# Fitting a helical minibinder to an NTF2 family protein

The site on this nuclear transport factor 2 family protein from Tomitella mixes greasy prolines, an isoleucine and a tryptophan with histidines and charged residues, many of them basic. A binder has to cover the nonpolar surface without stranding the polar groups beside it.

Target sequence: MTALSVADRLDLADLVDRYAALVDDRDHDALGALFTPDAVLRQPRPPKQMDPVDEVVGRAAIAGNFARLDGLRATQHAVVGKVFTAGSDGAASGRIACIAHHVSVSDDRSVDHAWHLTYEDVYRRTDGVWQIAARTLRLGWIEKRTVGAVRAP

Starting binder, 92 residues: MTEYQRRLAELLRRVEEEIAEIKRLKEEAKDSEEGLERVLEYARRKFKEFSKDFSEADAMGPLDDSEIEAFMGLMDLSKLIREVENAIKKLQ

Computed backbone of the complex, before any changes:
């Protein structure tokens, strides 16, 4: 295994942060481009399936999967920790702590469903570019809170 | 069962019914761009209606499994709408 360079660690950190930004921007095509063509996303279906048993295969399907968030007033995928580990030949893995906020708005009040997640990531470097080859969402818990002012769409 | 739990359970039932209906209408439309556009308009109208009902019920009480289930149902409907949009794009 080759150790990750400082440049590789910075590029991987940027990749993880760009995922969060693009998900929150609803830029599904740009989000899909962060994944390898054959990438796999594994996600929970709470409350009955807290384990990441739902598998989405391929860049196009992964981009389409994120349309599930289109109806929310706002999301914020807060990246709160990143640990990268070197793999073999142009490969790396990551353990990424994320709090995914999902805001819905009514006439009376606004509510945030916050999903506390750990991403188990596999990354692959191709032609100098790091991409996500697999992302597994391990859901720890969900919390709800009433929130105040929410910026208009 | 509380009032808000009852409202969320009923909302989920309606969302699941409409997802099934929208899938059926999509298959009926097949490769008709005009037909798929009518399905899209219908689905978007239903999503707006259900999103309003969800937000109002969701604001009424503490987190419950029925709330999470309803939330996931709305996410399913959002995804289905994108699938109809993509089907239209393929015909253009």
């Amino acid at each position: 295994m080759t150790a990750l360079s400082v440049a590789d660690r910075l590029d991987l950190a940027d990749l993880v942060d760009r995922y969060a930004a693009l998900v929150d921007d609803r830029d599904h095509d740009a989000l899909g481009a962060l994944f390898t063509p054959d990438a796999v996303l594994r996600q929970p279906r709470p409350p009955k399936q807290m384990d990441p048993v739902d598998e989405v295969v391929g860049r196009a399907a992964i981009a389409g999967n994120f349309a599930r968030l289109d109806g929310l007033r706002a999301t914020q995928h807060a990246v709160v920790g990143k640990v990268f580990t070197a793999g073999s030949d142009g490969a790396a893995s990551g353990r990424i702590a994320c709090i995914a906020h999902h805001v819905s708005v009514s006439d009376d009040r606004s509510v945030d469903h916050a999903w506390h997640l750990t991403y188990e990531d596999v990354y692959r470097r191709t032609d100098g570019v790091w991409q996500i080859a697999a992302r597994t969402l391990r859901l720890g818990w969900i919390e709800k809170r009433t929130v105040g002012a929410v910026r208009a769409p | 069962m509380t009032e808000y739990q009852r409202r969320l359970a009923e909302l989920l039932r309606r969302v699941e019914e409409e997802i099934a209906e929208i899938k059926r209408l999509k298959e009926e439309a097949k490769d008709s761009e005009e037909g798929l556009e009518r399905v899209l308009e219908y689905a978007r109208r239903k999503f707006k209606e259900f999103s309003k009902d969800f937000s109002e019920a969701d604001a009424m009480g503490p987190l419950d499994d029925s709330e999470i289930e309803a939330f996931m149902g709305l996410m399913d409907l959002s995804k289905l709408i994108r699938e109809v949009e993509n089907a239209i794009k393929k015909l253009q």

Every structure and effect on binding here is a computed best guess, not a measurement. Each design adds binder mutations to the best one so far, called the reference.

1. The variant with p.Asp58Glu and p.Arg82Lys is predicted to associate more readily than the starting binder, and becomes the reference. Glu58, in helix 2, keeps the hydrogen bond to target His113 but loses the salt bridge to target Lys144. Lys82, in helix 3, loses the bridge to target Asp70. These losses do not explain the gain.

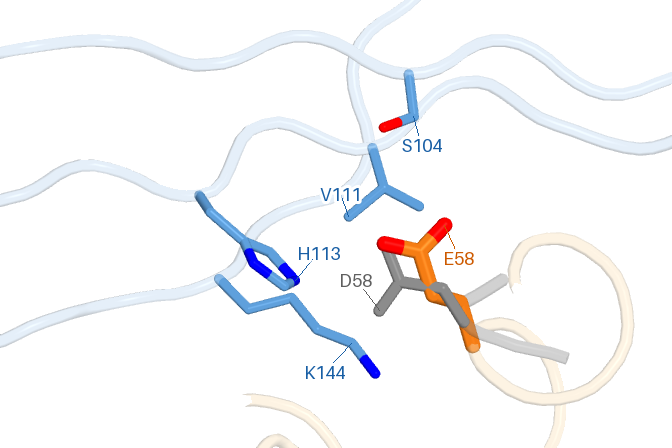
The p.Asp58Glu site, old side chain gray and new orange, with target Val111, His113 and Lys144 in blue. Here and below, any dashes link polar atoms that lie close in one sampled model; the text follows the consensus of the predictions, so the two can differ.

2. For p.Glu58Pro with p.Lys79Phe, the prediction is weakened binding. Pro58 lets go of target Val111 and His113, and may distort helix 2, since proline lacks a backbone NH. Phe79 adds contact with target Gly64, apparently too little to compensate.

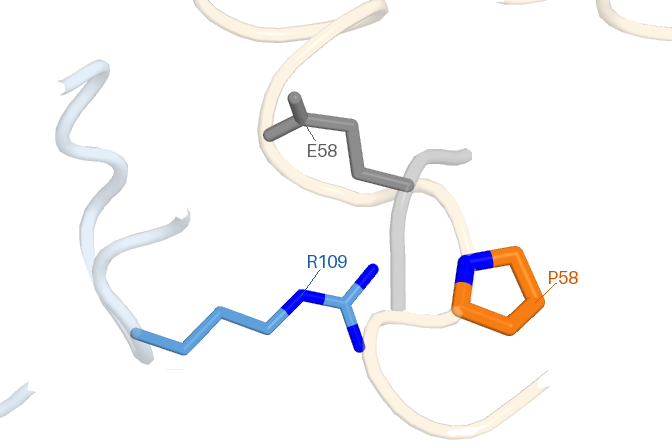
The p.Glu58Pro site near target Arg109, with the old binder laid onto the new pose.

3. In the p.Glu58Asp and p.Lys82Glu variant, predicted recognition is far poorer than in the reference. Asp58 regains its bridge to target Lys144, but Glu82 sits near target Asp70. Since Asp58 merely restores the starting residue, repulsion at position 82 probably contributes.

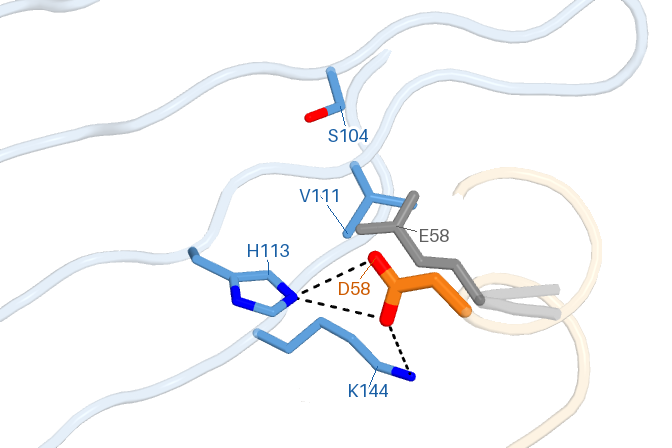
The p.Glu58Asp mutation beside target Val111, His113 and Lys144.

4. With p.Asp65Val and p.Met72Phe, both in helix 3, modelled binding comes out much weaker. Val65 still rests on target Pro47, while Phe72 keeps target Arg45 and Pro46 but loses Trp115. That loss may matter, though neither mutation is tested alone.

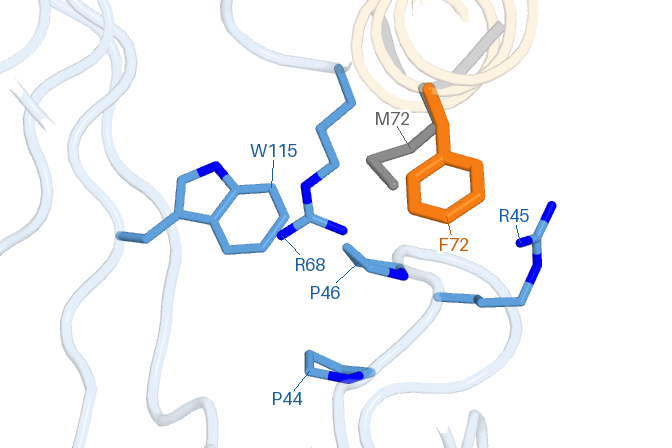
The p.Met72Phe mutation among target Arg45, Pro46 and Trp115.

5. The design combining p.Glu67Gln, p.Ile68Glu, p.Asp76Glu and p.Ser78Ile is expected to associate far less readily. Along helix 3, neutral Gln67 gives up bonds to target His113 and Lys144, and Glu76 loses bridges to target Arg45 and Arg68. Glu68 puts a charge against nonpolar target Pro47 and Ile142, probably another cost.

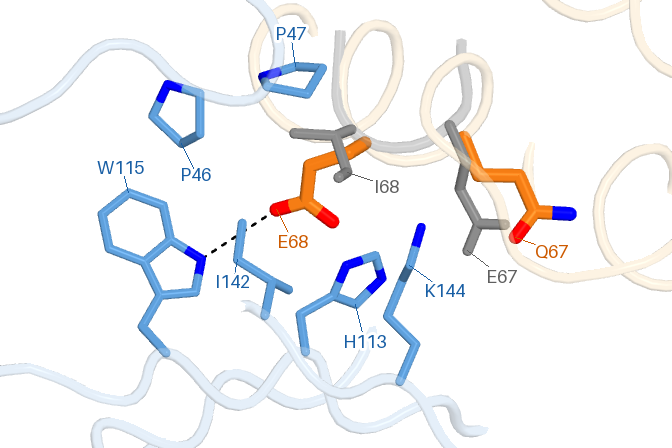
The p.Ile68Glu and p.Glu67Gln mutations with target Pro47, His113, Ile142 and Lys144.

6. For p.Met60Leu, p.Glu69Ser, p.Leu77Phe and p.Asn86Asp, the prediction is improved binding, and all four carry forward. Ser69 drops a bridge to target Lys48, and the others make no lasting target contact. Elsewhere, binder Phe54 settles on target His113, while binder Glu58 trades that histidine for a bridge to target Arg109. The benefit may be indirect.

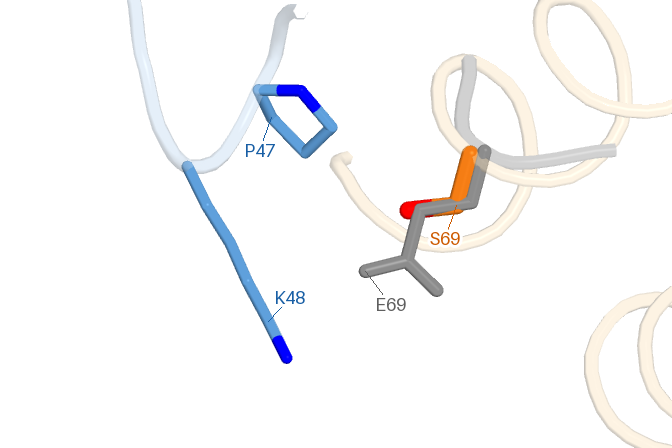
The p.Glu69Ser mutation near target Pro47 and Lys48.

7. In the variant with p.Phe47Leu, p.Glu67Asp, p.Ile68Met and p.Met75Asp, computed recognition is far poorer. No reliable bound arrangement emerges, so the new contacts are unknown. The replaced residues had engaged much of the site, including target Gly71, Lys144, Ile142 and Arg68.

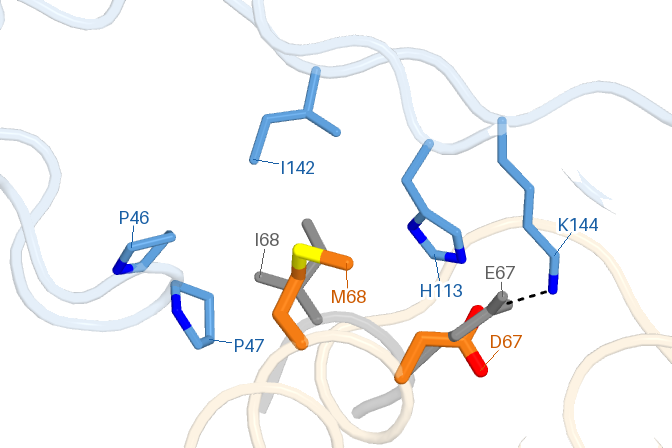
The p.Ile68Met and p.Glu67Asp mutations with target Pro46, Pro47, His113 and Lys144.

8. With p.Phe54Arg and p.Glu67Asp, predicted binding comes out much weaker. Arg54 exchanges packing against target His113 for a hydrogen bond to target Ser104. The shorter Asp67 keeps its polar bonds but no longer lies against target Lys144, and binder Glu58 loses target Arg109. Lost packing is a plausible cause.

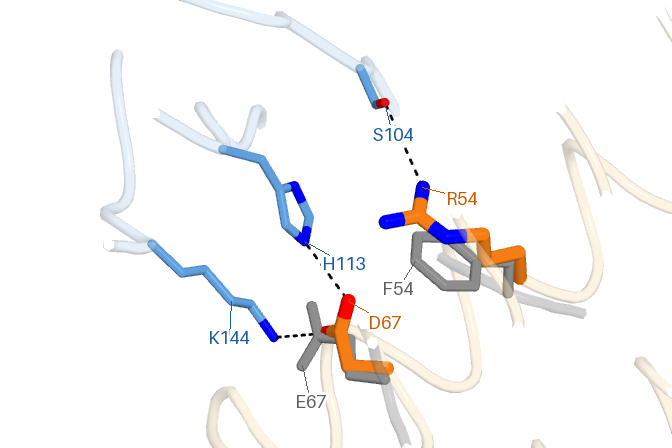
The p.Glu67Asp and p.Phe54Arg mutations around target Ser104, His113 and Lys144.

9. The p.Ala59Lys and p.Met72Tyr variant is predicted to associate about as readily as the reference, which stays. Lys59 bridges to target Asp108, and Tyr72 bonds to the backbone of target Pro44 while retaining Trp115. A ring can apparently fit here, and the new polar bonds may only repay the cost of shedding water.

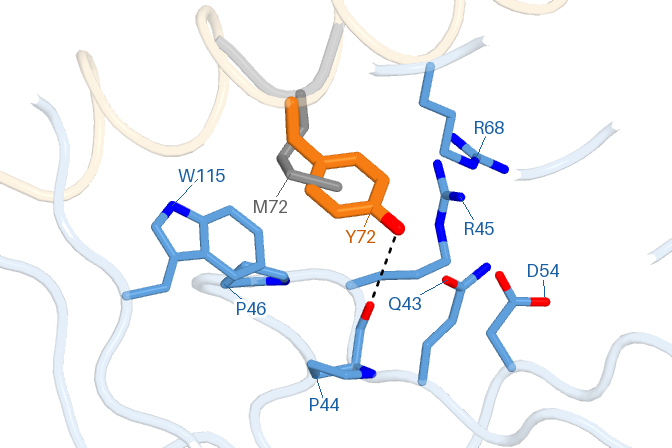
The p.Met72Tyr mutation among target Pro44, Arg45, Pro46 and Trp115.

10. For p.Glu58Arg, p.Pro62Met, p.Leu63Arg and p.Ser78Asn, the prediction is greatly weakened binding. The binder cannot be placed with confidence. Its Glu58 had paired with target Arg109, and its loop residue Leu63 had covered target Ile142 through Lys144, so arginines here could meet repulsion.

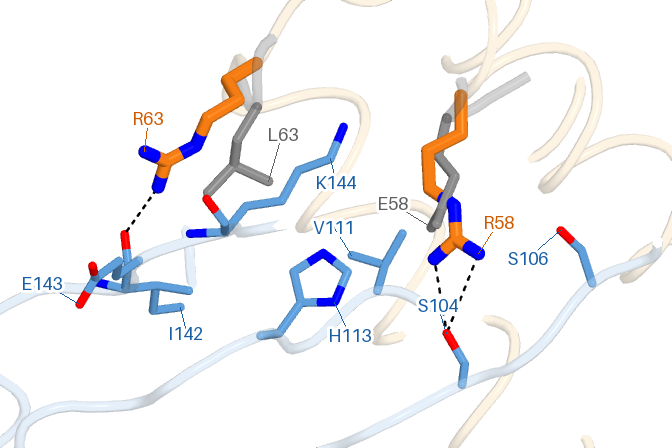
The p.Glu58Arg and p.Leu63Arg mutations with target Val111, Ile142 and Lys144.

11. In the p.Tyr4Lys and p.Phe47His variant, predicted recognition improves, making it the reference. Lys4, in helix 1, approaches the like-charged target Lys144, and His47 only grazes target Gly71, so neither explains the gain. Elsewhere, binder Phe71 picks up target Trp115 and binder Lys79 reaches target Asn65, which may help.

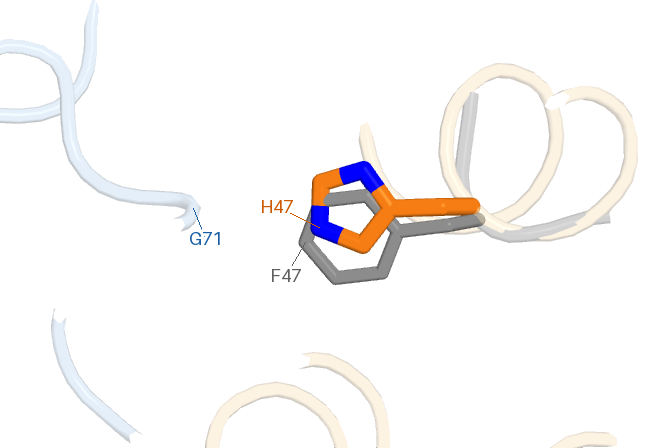
The p.Phe47His mutation next to target Gly71.

12. With p.Gly61Arg, p.Leu63Phe, p.Asp65Arg and p.Asp76Glu, modelled binding comes out weaker. The binder loop loses Gly61's backbone hydrogen bond to target Lys144, and Glu76 loses the bridge to target Arg45. These losses seem to outweigh Phe63 reaching target His113 and Arg65 bonding to the backbone of target Pro47.

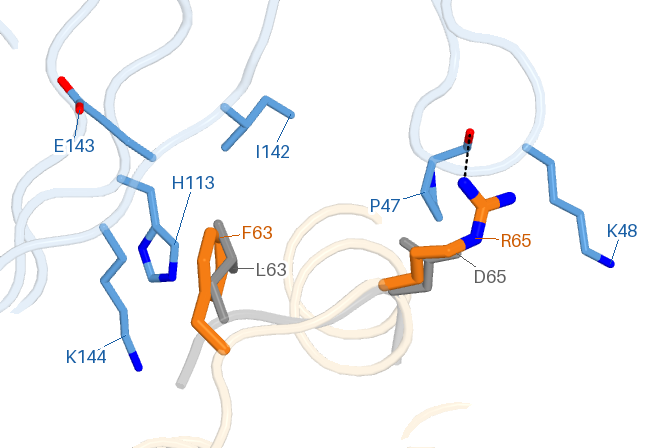
The p.Leu63Phe and p.Asp65Arg mutations with target Pro47, His113 and Ile142.

13. The p.Glu58Leu and p.Ser78Pro variant is expected to associate far less readily. Leu58 still touches target Val111 but cannot make the reference's bridges to target Arg109 and Lys144. Pro78 stays against target Arg68, yet may strain helix 3.

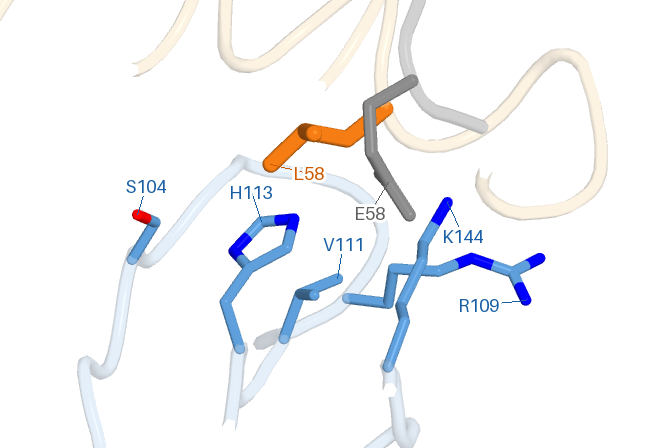
The p.Glu58Leu mutation among target Arg109, Val111 and Lys144.

14. For p.Glu58Lys with p.Glu83Arg, the prediction is sharply weakened binding. Lys58 has no stable hold on the target, plausibly because target Arg109 and Lys144 repel it. Binder position 83 lacks lasting contacts either way, making position 58 the likelier cause.

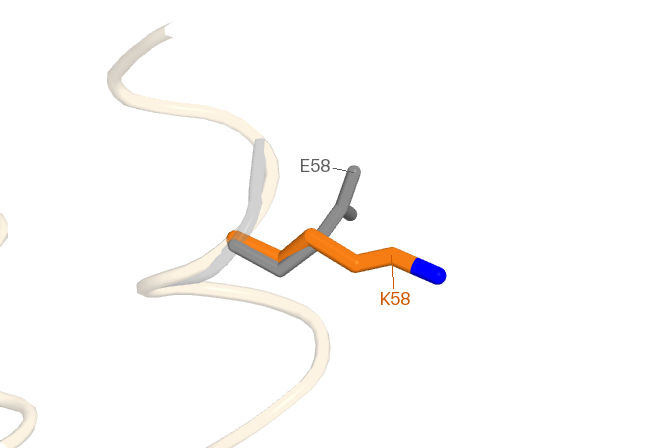
The p.Glu58Lys site, with the old binder laid onto the new pose and no target residue close enough to draw.

15. In the p.Glu67Arg and p.Ile68Phe variant, computed recognition is far poorer. The complex is too uncertain to read contacts from. Arg67 reverses a charge that faced target Lys144, and Phe68 may crowd the surface formed by target Pro46, Pro47 and Ile142.

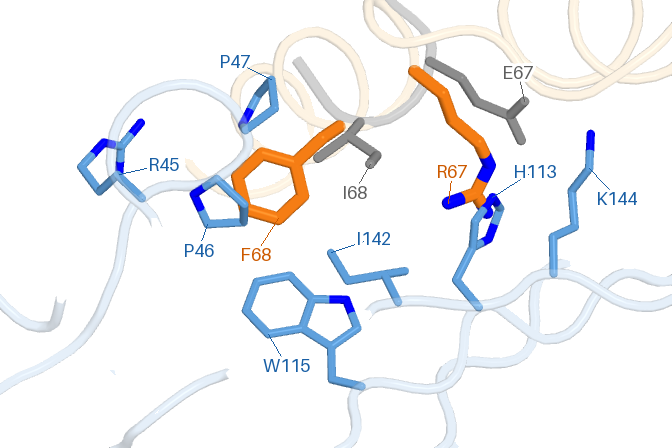
The p.Ile68Phe and p.Glu67Arg variant laid onto the earlier pose, near target Pro46, Pro47, Ile142 and Lys144.

16. With p.Glu58Arg and p.Asp76Glu, predicted binding comes out weaker. Arg58 finds a hydrogen bond to target Ser104 but forfeits the bridges to target Arg109 and Lys144. Glu76 again misses target Arg45, suggesting that length matters there as well as charge.

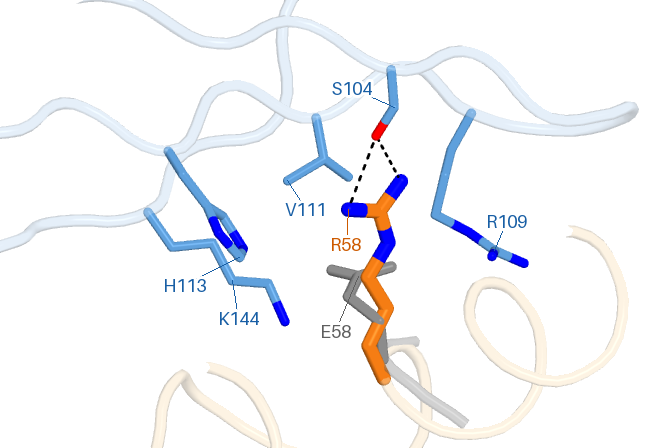
The p.Glu58Arg mutation beside target Ser104, Arg109 and Lys144.

17. The p.Glu67Asp and p.Ile68Asn variant is predicted to associate less readily. Asp67 keeps the bridge to target Lys144 but loses His113. Polar Asn68 retains target Pro47 while leaving Pro46 and Ile142, probably covering less greasy surface.

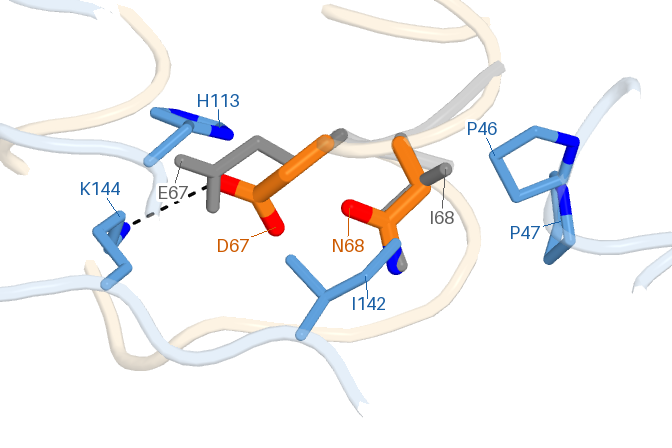
The p.Ile68Asn and p.Glu67Asp mutations with target Pro46, Pro47, His113, Ile142 and Lys144.

The best overall is design 11, which also carries the mutations of designs 1 and 6. It is predicted to bind far better than the start, with a confidently modelled interface.

Final binder: MTEKQRRLAELLRRVEEEIAEIKRLKEEAKDSEEGLERVLEYARRKHKEFSKDFSEAEALGPLDDSEISAFMGLMDFSKLIKEVEDAIKKLQ

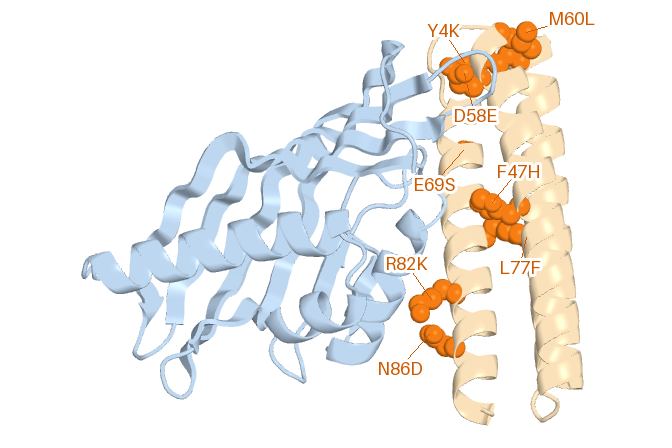
The final complex, target pale blue and binder pale orange, with side chains that differ from the start as orange spheres.

The predictions favor acids facing this target's basic residues: binder Glu58 at target Arg109 and Lys144, binder Glu67 at target Lys144 and His113, and the shorter binder Asp76 at target Arg45.

They also favor nonpolar cover. Binder Leu63 and Ile68 share target Ile142, with Ile68 also covering the target's prolines. Binder Phe54 and Phe71 meet target His113, and binder Phe71 and Met72 meet target Trp115. Binder Gly61 adds a backbone bond to target Lys144.

The models argue against positive charge at binder positions 58 and 67, an acid at 82, polar residues at 68 and prolines within helices. Because every design changes several residues, each of these preferences remains an inference.